Interviewer: The target is a Ben and cat operon transcriptional regulator from Bacillota, possibly just one domain of it, and the binder is an antibody Fv.

Target sequence: MELRLLRYFLTVAKEQSFTKAAEQLYITQPTLSRQMAAFEEKLGVTLFIRSGKKVSLTDEGILLKRIERDNIDKYKKSL

Starting antibody: VH: EVQLQQSGVELVRAGSSVKMSCKASGYTFTRYYMNWVKQRPGQGLEWIGYNNPKHTEIAYNEKFKGKTTLTVDKSSSTAYMQLRSLTSEDSAVYFCARQSGASIFLQLKYWGQGTTLTVSS VL: DIQMTQIPSSLSASLGDRVSISCRASQDVEDYLNWYQQKPDGTIKLLIYFADILASGVPSRFSGSGSGTDYSLTISNLEQEDIATYFCQQADDDPWTFGGGTKLEIK

Predicted complex (target, then binder):
């Protein structure tokens, strides 16, 4: 489950767009947005900044993007 | 508690400029975008733009480009909006409003009390 | 710019009533749709964001629904404090735009 959400996060970060990421992931944009908001809540941090349709990462999001998939527990500790 | 305290009523002559303030407290000023919204009597609400205090990123509604300048002073946790070349169409209540952090949903969660601007000819 | 059309522009109802306010966008706003309440003294509060998520501290008698271009705010069991003007706002694309507002009066 966390690996799927991490994959969604990385796809949004790469595309810089919830719409384009949702298309690539074969899910609806509202579904992706809700799951990413839930992911943020689970981690206890905010990962994204939206400016119009453009999406960028917070400092916490940049840190998460740099961390290998297997090291999610390390990310939580570094907060 | 998050609070946005706006500067007081402004009465100014047409053709002049005005600079109004929005002092933020109760949160880390640089973490959240500050937005500005115009409300004319009977016209509803118009989004003017935002300023990202962390990176000095600014966006304007095209309608307000050339009319407005958005700035921040990080040391006083204060956002400013300057309006230039004032006309009677600039008479309105102006709100500052903080976005709900880096929320995906871009809601304006905290609002100032508004600054009333009256432009006289 | 995405145009937001609110209907009705004004509404009169009785205490305890259930009312709905319509908001239509000129294009799909992908659920990036917020609702605000402006009290008679001019203060503004966030009620609903992302079409149907209730903001913290907002009574559950407020609810949002809709998708695509068509959204609504429903207020159940109207109370005196609900006298206000209600605005929808899209946050899908710049410039973010508001509906014209719905003024609610209690008879």
């Amino acid at each position: 489950m966390e690996l799927r959400l991490l994959r969604y996060f990385l796809t949004v970060a790469k595309e810089q767009s919830f719409t384009k990421a949702a298309e690539q992931l074969y899910i609806t944009q509202p579904t992706l947005s809700r799951q990413m908001a839930a992911f943020e809540e689970k981690l206890g941090v905010t990962l994204f900044i939206r400016s119009g349709k453009k999406v960028s990462l917070t400092d916490e999001g940049i840190l998460l993007k740099r961390i290998e998939r297997d090291n999610i527990d390390k990310y939580k500790k570094s907060l | 508690e998050v609070q946005l305290q706006q500067s007081g009523v402004e009465l100014v002559r047409a053709g002049s400029s005005v600079k109004m303030s929005c002092k933020a407290s109760g949160y880390t000023f640089t973490r959240y975008y500050m937005n500005w919204v115009k409300q004319r009597p009977g016209q509803g609400l118009e989004w003017i733009g935002y300023n990202n205090p962390k990176h000095t990123e600014i966006a304007y509604n095209e309608k307000f480009k050339g009319k407005t300048t958005l700035t921040v002073d990080k040391s006083s946790s204060t956002a400013y909006m300057q309006l230039r070349s004032l006309t009677s169409e600039d008479s309105a209540v102006y709100f500052c409003a903080r976005q709900s952090g880096a929320s995906i949903f871009l809601q304006l969660k905290y609002w100032g009390q508004g600054t009333t601007l009256t432009v006289s000819s | 710019d995405i145009q937001m059309t609110q209907i009705p522009s004004s509404l009169s109802a009785s205490l305890g009533d259930r009312v709905s306010i319509s908001c239509r966008a000129s294009q799909d706003v992908e659920d990036y749709l917020n609702w605000y309440q402006q009290k008679p003294d001019g203060t503004i509060k966030l009620l609903i964001y992302f079409a149907d998520i209730l903001a913290s501290g907002v009574p559950s008698r407020f609810s949002g629904s809709g998708s695509g271009t068509d959204y609504s705010l429903t207020i159940s069991n109207l109370e005196q404090e609900d006298i206000a003007t209600y605005f929808c706002q899209q946050a899908d694309d710049d410039p973010w735009t508001f509906g014209g507002g719905t003024k609610l009066e209690i008879k």

Where is the site?

Designer: It spans helices, strands and loops, including the target's helical residues Q29 to E40 and strand residues F48 to S51. HC and LC denote the antibody's heavy and light chains, each numbered sequentially. Every structure and binding effect here comes from computation, not measurement.

Interviewer: Does HC E57Y/A102E make the antibody less effective at binding?

Designer: Yes, it is predicted to be far less effective. HC E57 has no stable contact, while HC A102 rests against target T46. The mutant has no reliable pose, and either substitution could be responsible. The starting design remains the parent sequence.

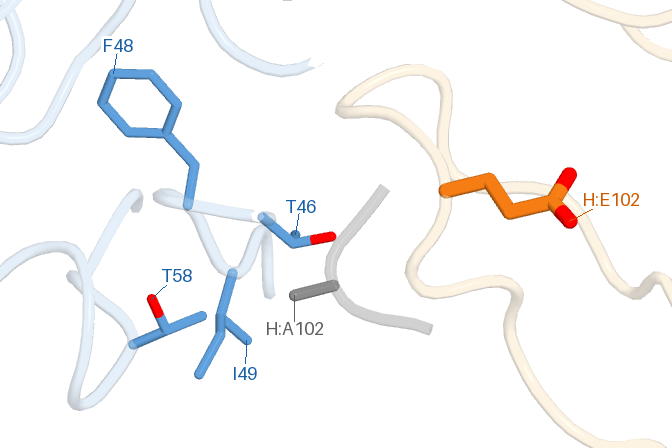
HC A102E overlaid on the earlier pose near target T46 and F48, with the old side chain gray, the new one orange and target residues blue. These views use one predicted model apiece and draw its polar contacts as dashes; the text follows the consensus of the predictions, so the two can differ.

Interviewer: If the antibody carried HC A102S/S103G, would binding get stronger?

Designer: Yes, stronger binding is predicted. HC 102 loses its contact with target T46, but HC 103, which only grazed target T46 and F48, now forms a backbone-to-backbone hydrogen bond with target R50. Glycine's flexibility may allow that approach, though the substitutions aren't separated here. Both enter the parent sequence.

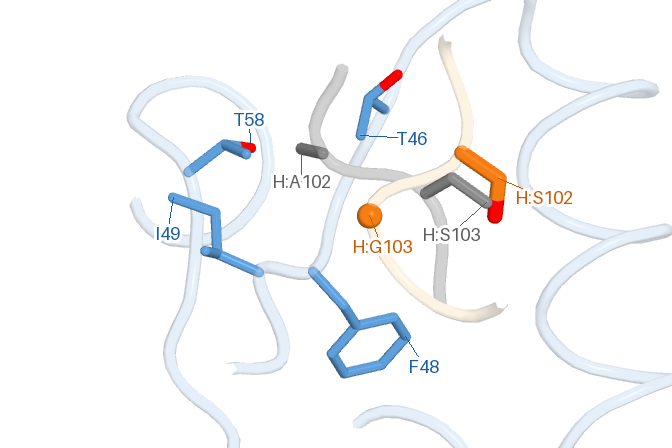
HC A102S/S103G near target T46, F48 and I49.

Interviewer: Would you classify HC G103P/L106I as affinity-enhancing, affinity-reducing or neutral?

Designer: Strongly affinity-reducing, by prediction. HC G103 hydrogen-bonds to target R50 and HC L106 lies against it, but no dependable pose emerges for the mutant. Proline restricts the backbone and lacks an amide hydrogen, while isoleucine branches closer to the backbone; either could disturb the loop.

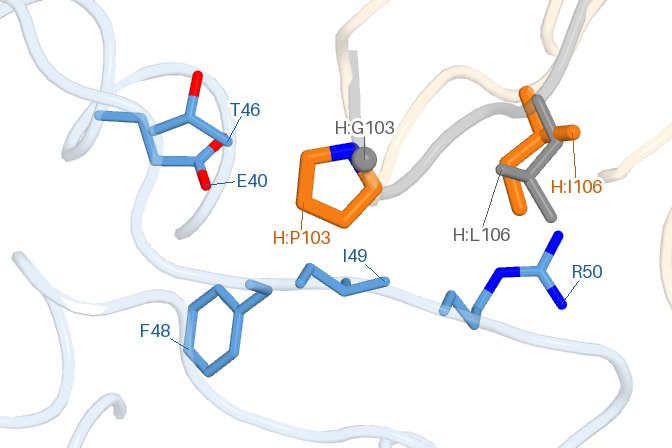
HC G103P/L106I overlaid on the earlier pose near target F48, I49 and R50.

Interviewer: If we introduce LC A91G, should we expect improvement?

Designer: No, expect no meaningful change. Glycine keeps alanine's backbone hydrogen bond to target R50, so the methyl group seems dispensable. Other bonds to that arginine disappear while contacts with target E40, G44 and E60 appear. The parent sequence keeps alanine.

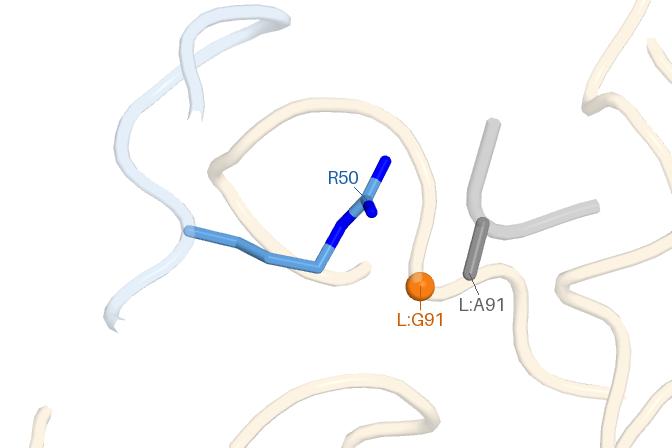
LC A91G beside target R50.

Interviewer: Is it true that HC I104S leaves binding unaffected?

Designer: No, predicted binding drops sharply. HC I104, in CDR-H3, nestles among target F18, M36, A37 and F48, and its backbone bonds to target R50. With serine, the antibody cannot be placed confidently. A small polar side chain probably leaves that hydrophobic patch unfilled.

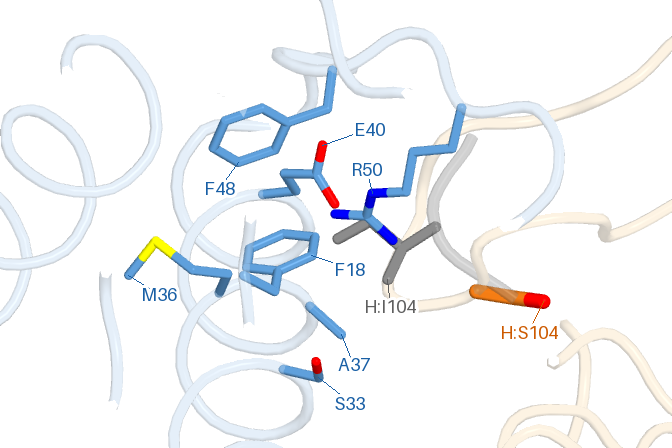
HC I104S among target F18, M36, A37 and F48.

Interviewer: Does LC F50Y make binding less effective?

Designer: Yes, according to the prediction. The CDR-L2 phenylalanine lies against target P30, S33 and R34. Tyrosine trades that packing for a hydrogen bond to target Q29, and some bonds to target R50 vanish elsewhere. Accommodating the hydroxyl may pull the ring off the helix.

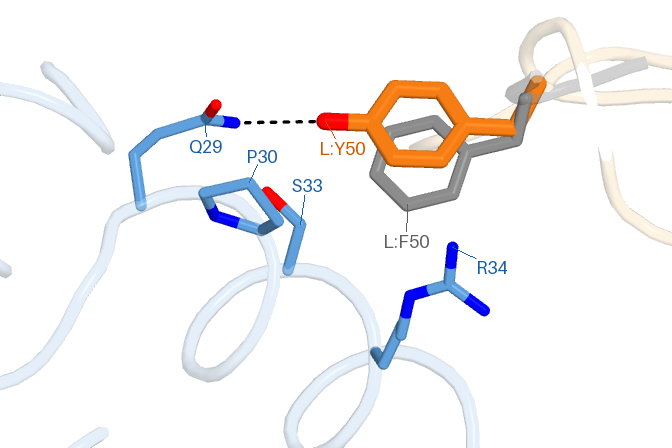
LC F50Y near target Q29, P30, S33 and R34.

Interviewer: Would LC D92Y strengthen binding?

Designer: No, modelled binding weakens instead. This CDR-L3 aspartate forms a salt bridge with target K53 and a backbone hydrogen bond to target R50. Tyrosine merely brushes the lysine. Despite new hydrogen bonds elsewhere, negative charge seems better suited to this basic patch.

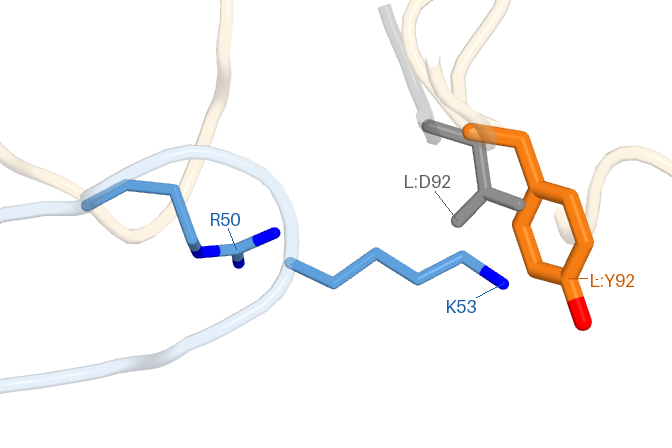
LC D92Y near target R50 and K53.

Interviewer: How would you classify HC N52L?

Designer: As affinity-enhancing, in the prediction. The CDR-H2 asparagine has no lasting contact, and leucine only just reaches target I49. Meanwhile HC Y33 gains packing on target I49 and R50, and HC R31 pairs with target E60, although some hydrogen bonds are lost. The benefit may be largely indirect. Leucine joins the parent sequence.

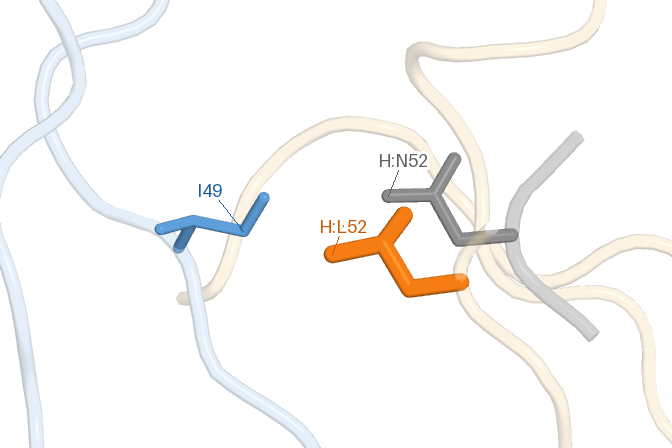
HC N52L beside target I49.

Interviewer: Should we expect improvement from HC Y50F/I104L?

Designer: No, expect a steep decline. In the parent sequence, HC Y50 touches target S51 and HC I104 fills the hydrophobic patch. The mutant yields no trustworthy pose. Both substitutions look conservative, and I can't say whether the missing hydroxyl, the altered branching or both are responsible.

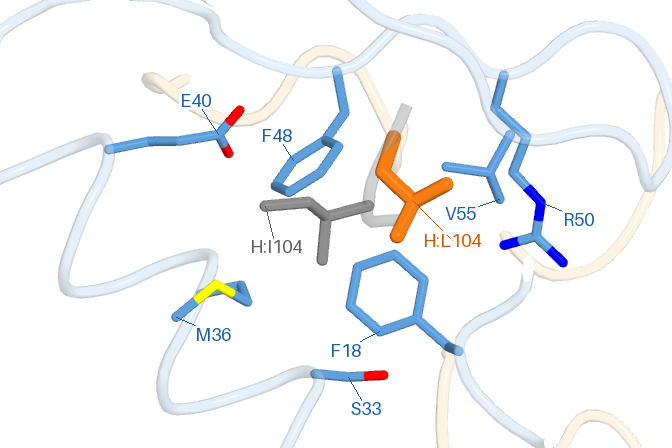
HC I104L among target F18, M36, E40 and F48.

Interviewer: Does HC Y33Q/H55Y leave binding unaffected?

Designer: No, computed binding rises. At HC 33, packing against target I49, R50 and S51 gives way to a hydrogen bond with the R50 backbone. HC 55 goes from no persistent contact to lying against target I49, T58 and D59, bonding to the D59 backbone. Tyrosine offers both a broad ring and a hydroxyl, but neither substitution can take sole credit. The parent sequence adopts both.

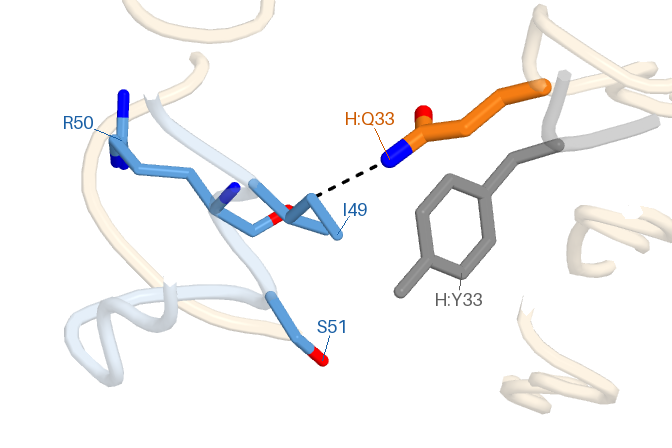
HC Y33Q near target I49, R50 and S51.

Interviewer: Does LC Y32E render the antibody less effective?

Designer: Yes, weaker binding is predicted. This CDR-L1 tyrosine hydrogen-bonds to target Q29 and S33 and leans on target Q29 and R50. Glutamate offers only a salt bridge to R50, and LC A91 and D92 lose their backbone bonds to it. The charge pair apparently cannot replace that network.

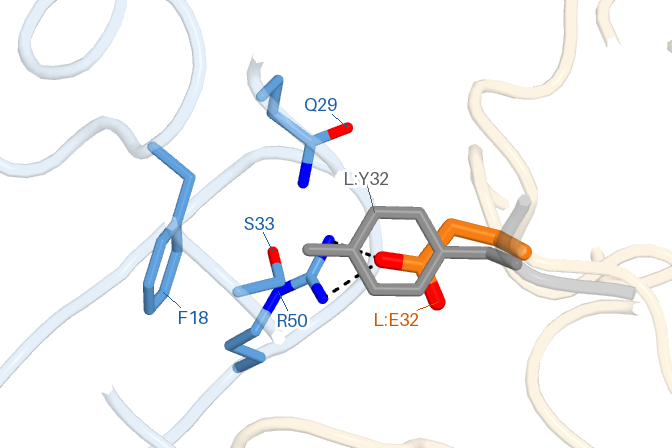
LC Y32E near target Q29, S33 and R50.

Interviewer: Would binding get stronger with HC R31F/LC F50P?

Designer: No, it is expected to weaken greatly. HC R31 pairs with target E60, while LC F50 covers target P30, S33 and R34. The mutant removes both the charge and that ring, and has no convincing pose. Their separate costs are unknown.

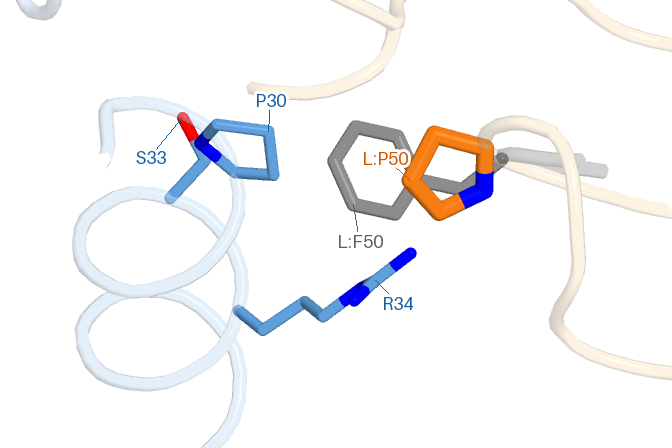
LC F50P near target P30, S33 and R34.

Interviewer: Is HC F105P affinity-enhancing, affinity-reducing or neutral?

Designer: The prediction is strongly affinity-reducing. The phenylalanine sits against target S33 and A37, and with proline the pose becomes unreliable. Proline may both uncover the helix and distort the loop carrying HC I104.

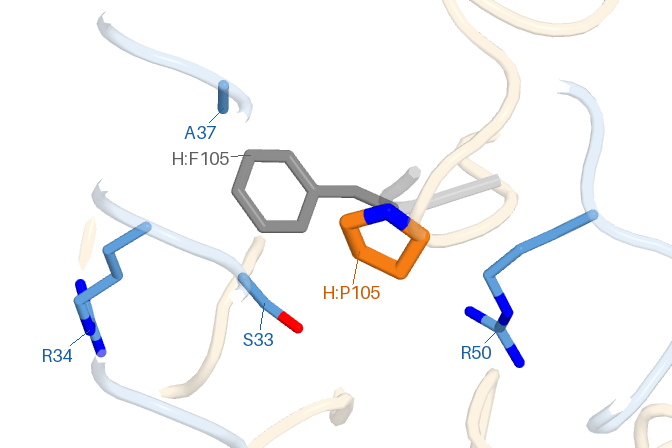
HC F105P overlaid on the earlier pose near target S33, R34 and A37.

Interviewer: If we introduce LC D31L, should the antibody improve?

Designer: No, expect a decline. Both side chains contact target P30, but only aspartate forms a salt bridge with target R34. LC F50 also loses its backbone bond to that arginine. Those losses plausibly outweigh the polar contacts gained elsewhere.

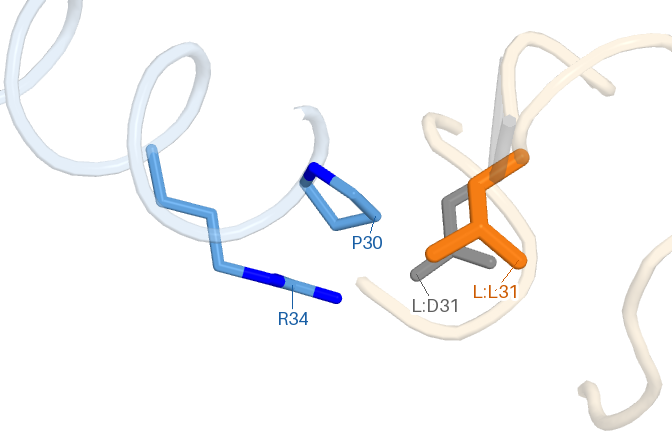
LC D31L near target P30 and R34.

Interviewer: Is it true that LC W96L leaves binding unchanged?

Designer: No, predicted binding increases. Tryptophan only skims target G52, and leucine makes no consistent contact. However, LC D94 gains a hydrogen bond to target S51 and packing against G52. Removing bulk may let CDR-L3 settle closer. This mutant becomes the parent sequence.

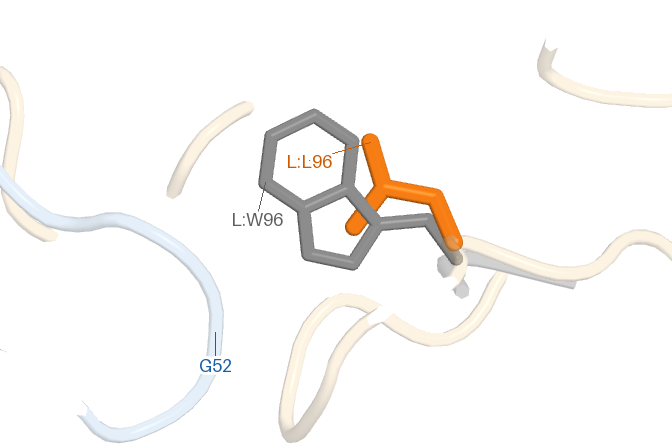
LC W96L near target G52.

Interviewer: Does HC S102A make binding less effective?

Designer: Yes, in the prediction. Although this serine initially had no stable contact, it now hydrogen-bonds to target E40. Alanine makes only glancing contact with target E40 and T46, suggesting that the hydroxyl matters in the current parent sequence.

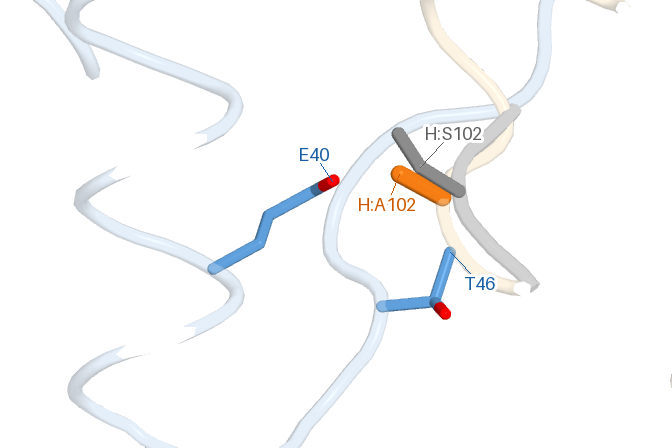
HC S102A near target E40 and T46.

Interviewer: If the antibody carried HC Y55K/LC D31W, would binding strengthen?

Designer: No, it is predicted to weaken. Lysine gives up tyrosine's packing and its bond to the target D59 backbone, scarcely reaching target I49 and L57. At LC 31, both aspartate and tryptophan simply contact target P30 here. Losing the tyrosine is a plausible cause, but it isn't isolated.

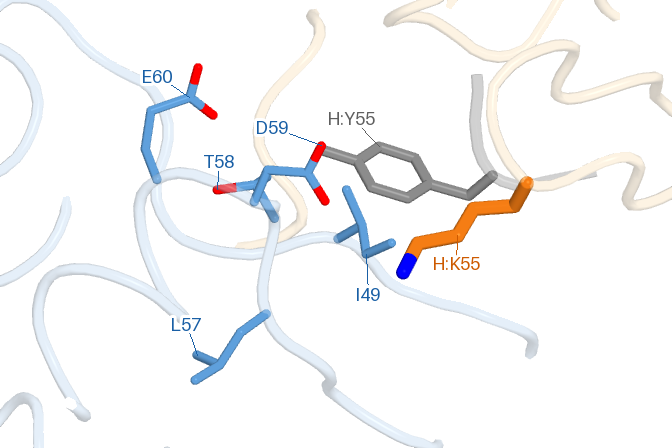
HC Y55K near target I49, L57, T58 and D59.

Interviewer: Which design comes out best overall?

Designer: The one carrying HC Y33Q/N52L/H55Y/A102S/S103G and LC W96L. Its predicted binding is far better than the starting design's, with a confidently modelled interface.

Final antibody: VH: EVQLQQSGVELVRAGSSVKMSCKASGYTFTRYQMNWVKQRPGQGLEWIGYNLPKYTEIAYNEKFKGKTTLTVDKSSSTAYMQLRSLTSEDSAVYFCARQSGSGIFLQLKYWGQGTTLTVSS VL: DIQMTQIPSSLSASLGDRVSISCRASQDVEDYLNWYQQKPDGTIKLLIYFADILASGVPSRFSGSGSGTDYSLTISNLEQEDIATYFCQQADDDPLTFGGGTKLEIK

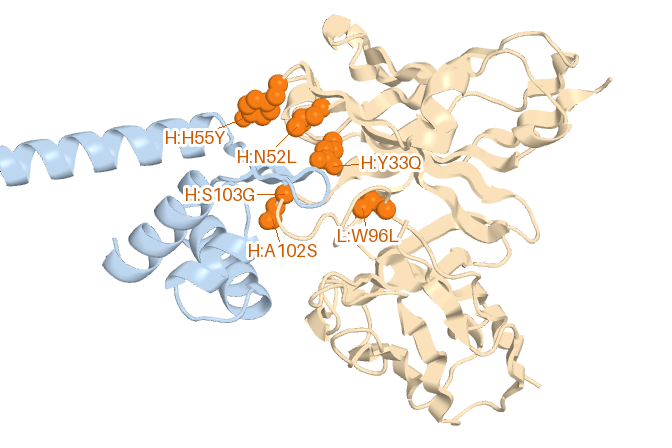
The final complex, with the target pale blue, the antibody pale orange and side chains that differ from the start as orange spheres.

Interviewer: What does this target want from a binder?

Designer: The predictions favor hydrophobic anchoring with well-placed polar partners. HC I104 fills the patch around target F18, M36 and F48, while HC F105 and LC F50 lay phenylalanine rings against the helix. LC Y32 links that helix to target R50. Near target I49, the favored design has leucine at HC 52 and tyrosine at HC 55, with HC Q33 bonding to the R50 backbone.

Around these, the predictions favor a hydroxyl at HC 102 for target E40, aspartates at LC 31 and 92 near target R34 and K53, and less bulk than tryptophan at LC 96. HC R31 and K54 pair with target E60 and D59, and LC D52 with target R34.

They argue against a small polar residue at HC 104, proline in this stretch of CDR-H3, and trading the ring packing at LC 32 or 50 for a lone polar contact.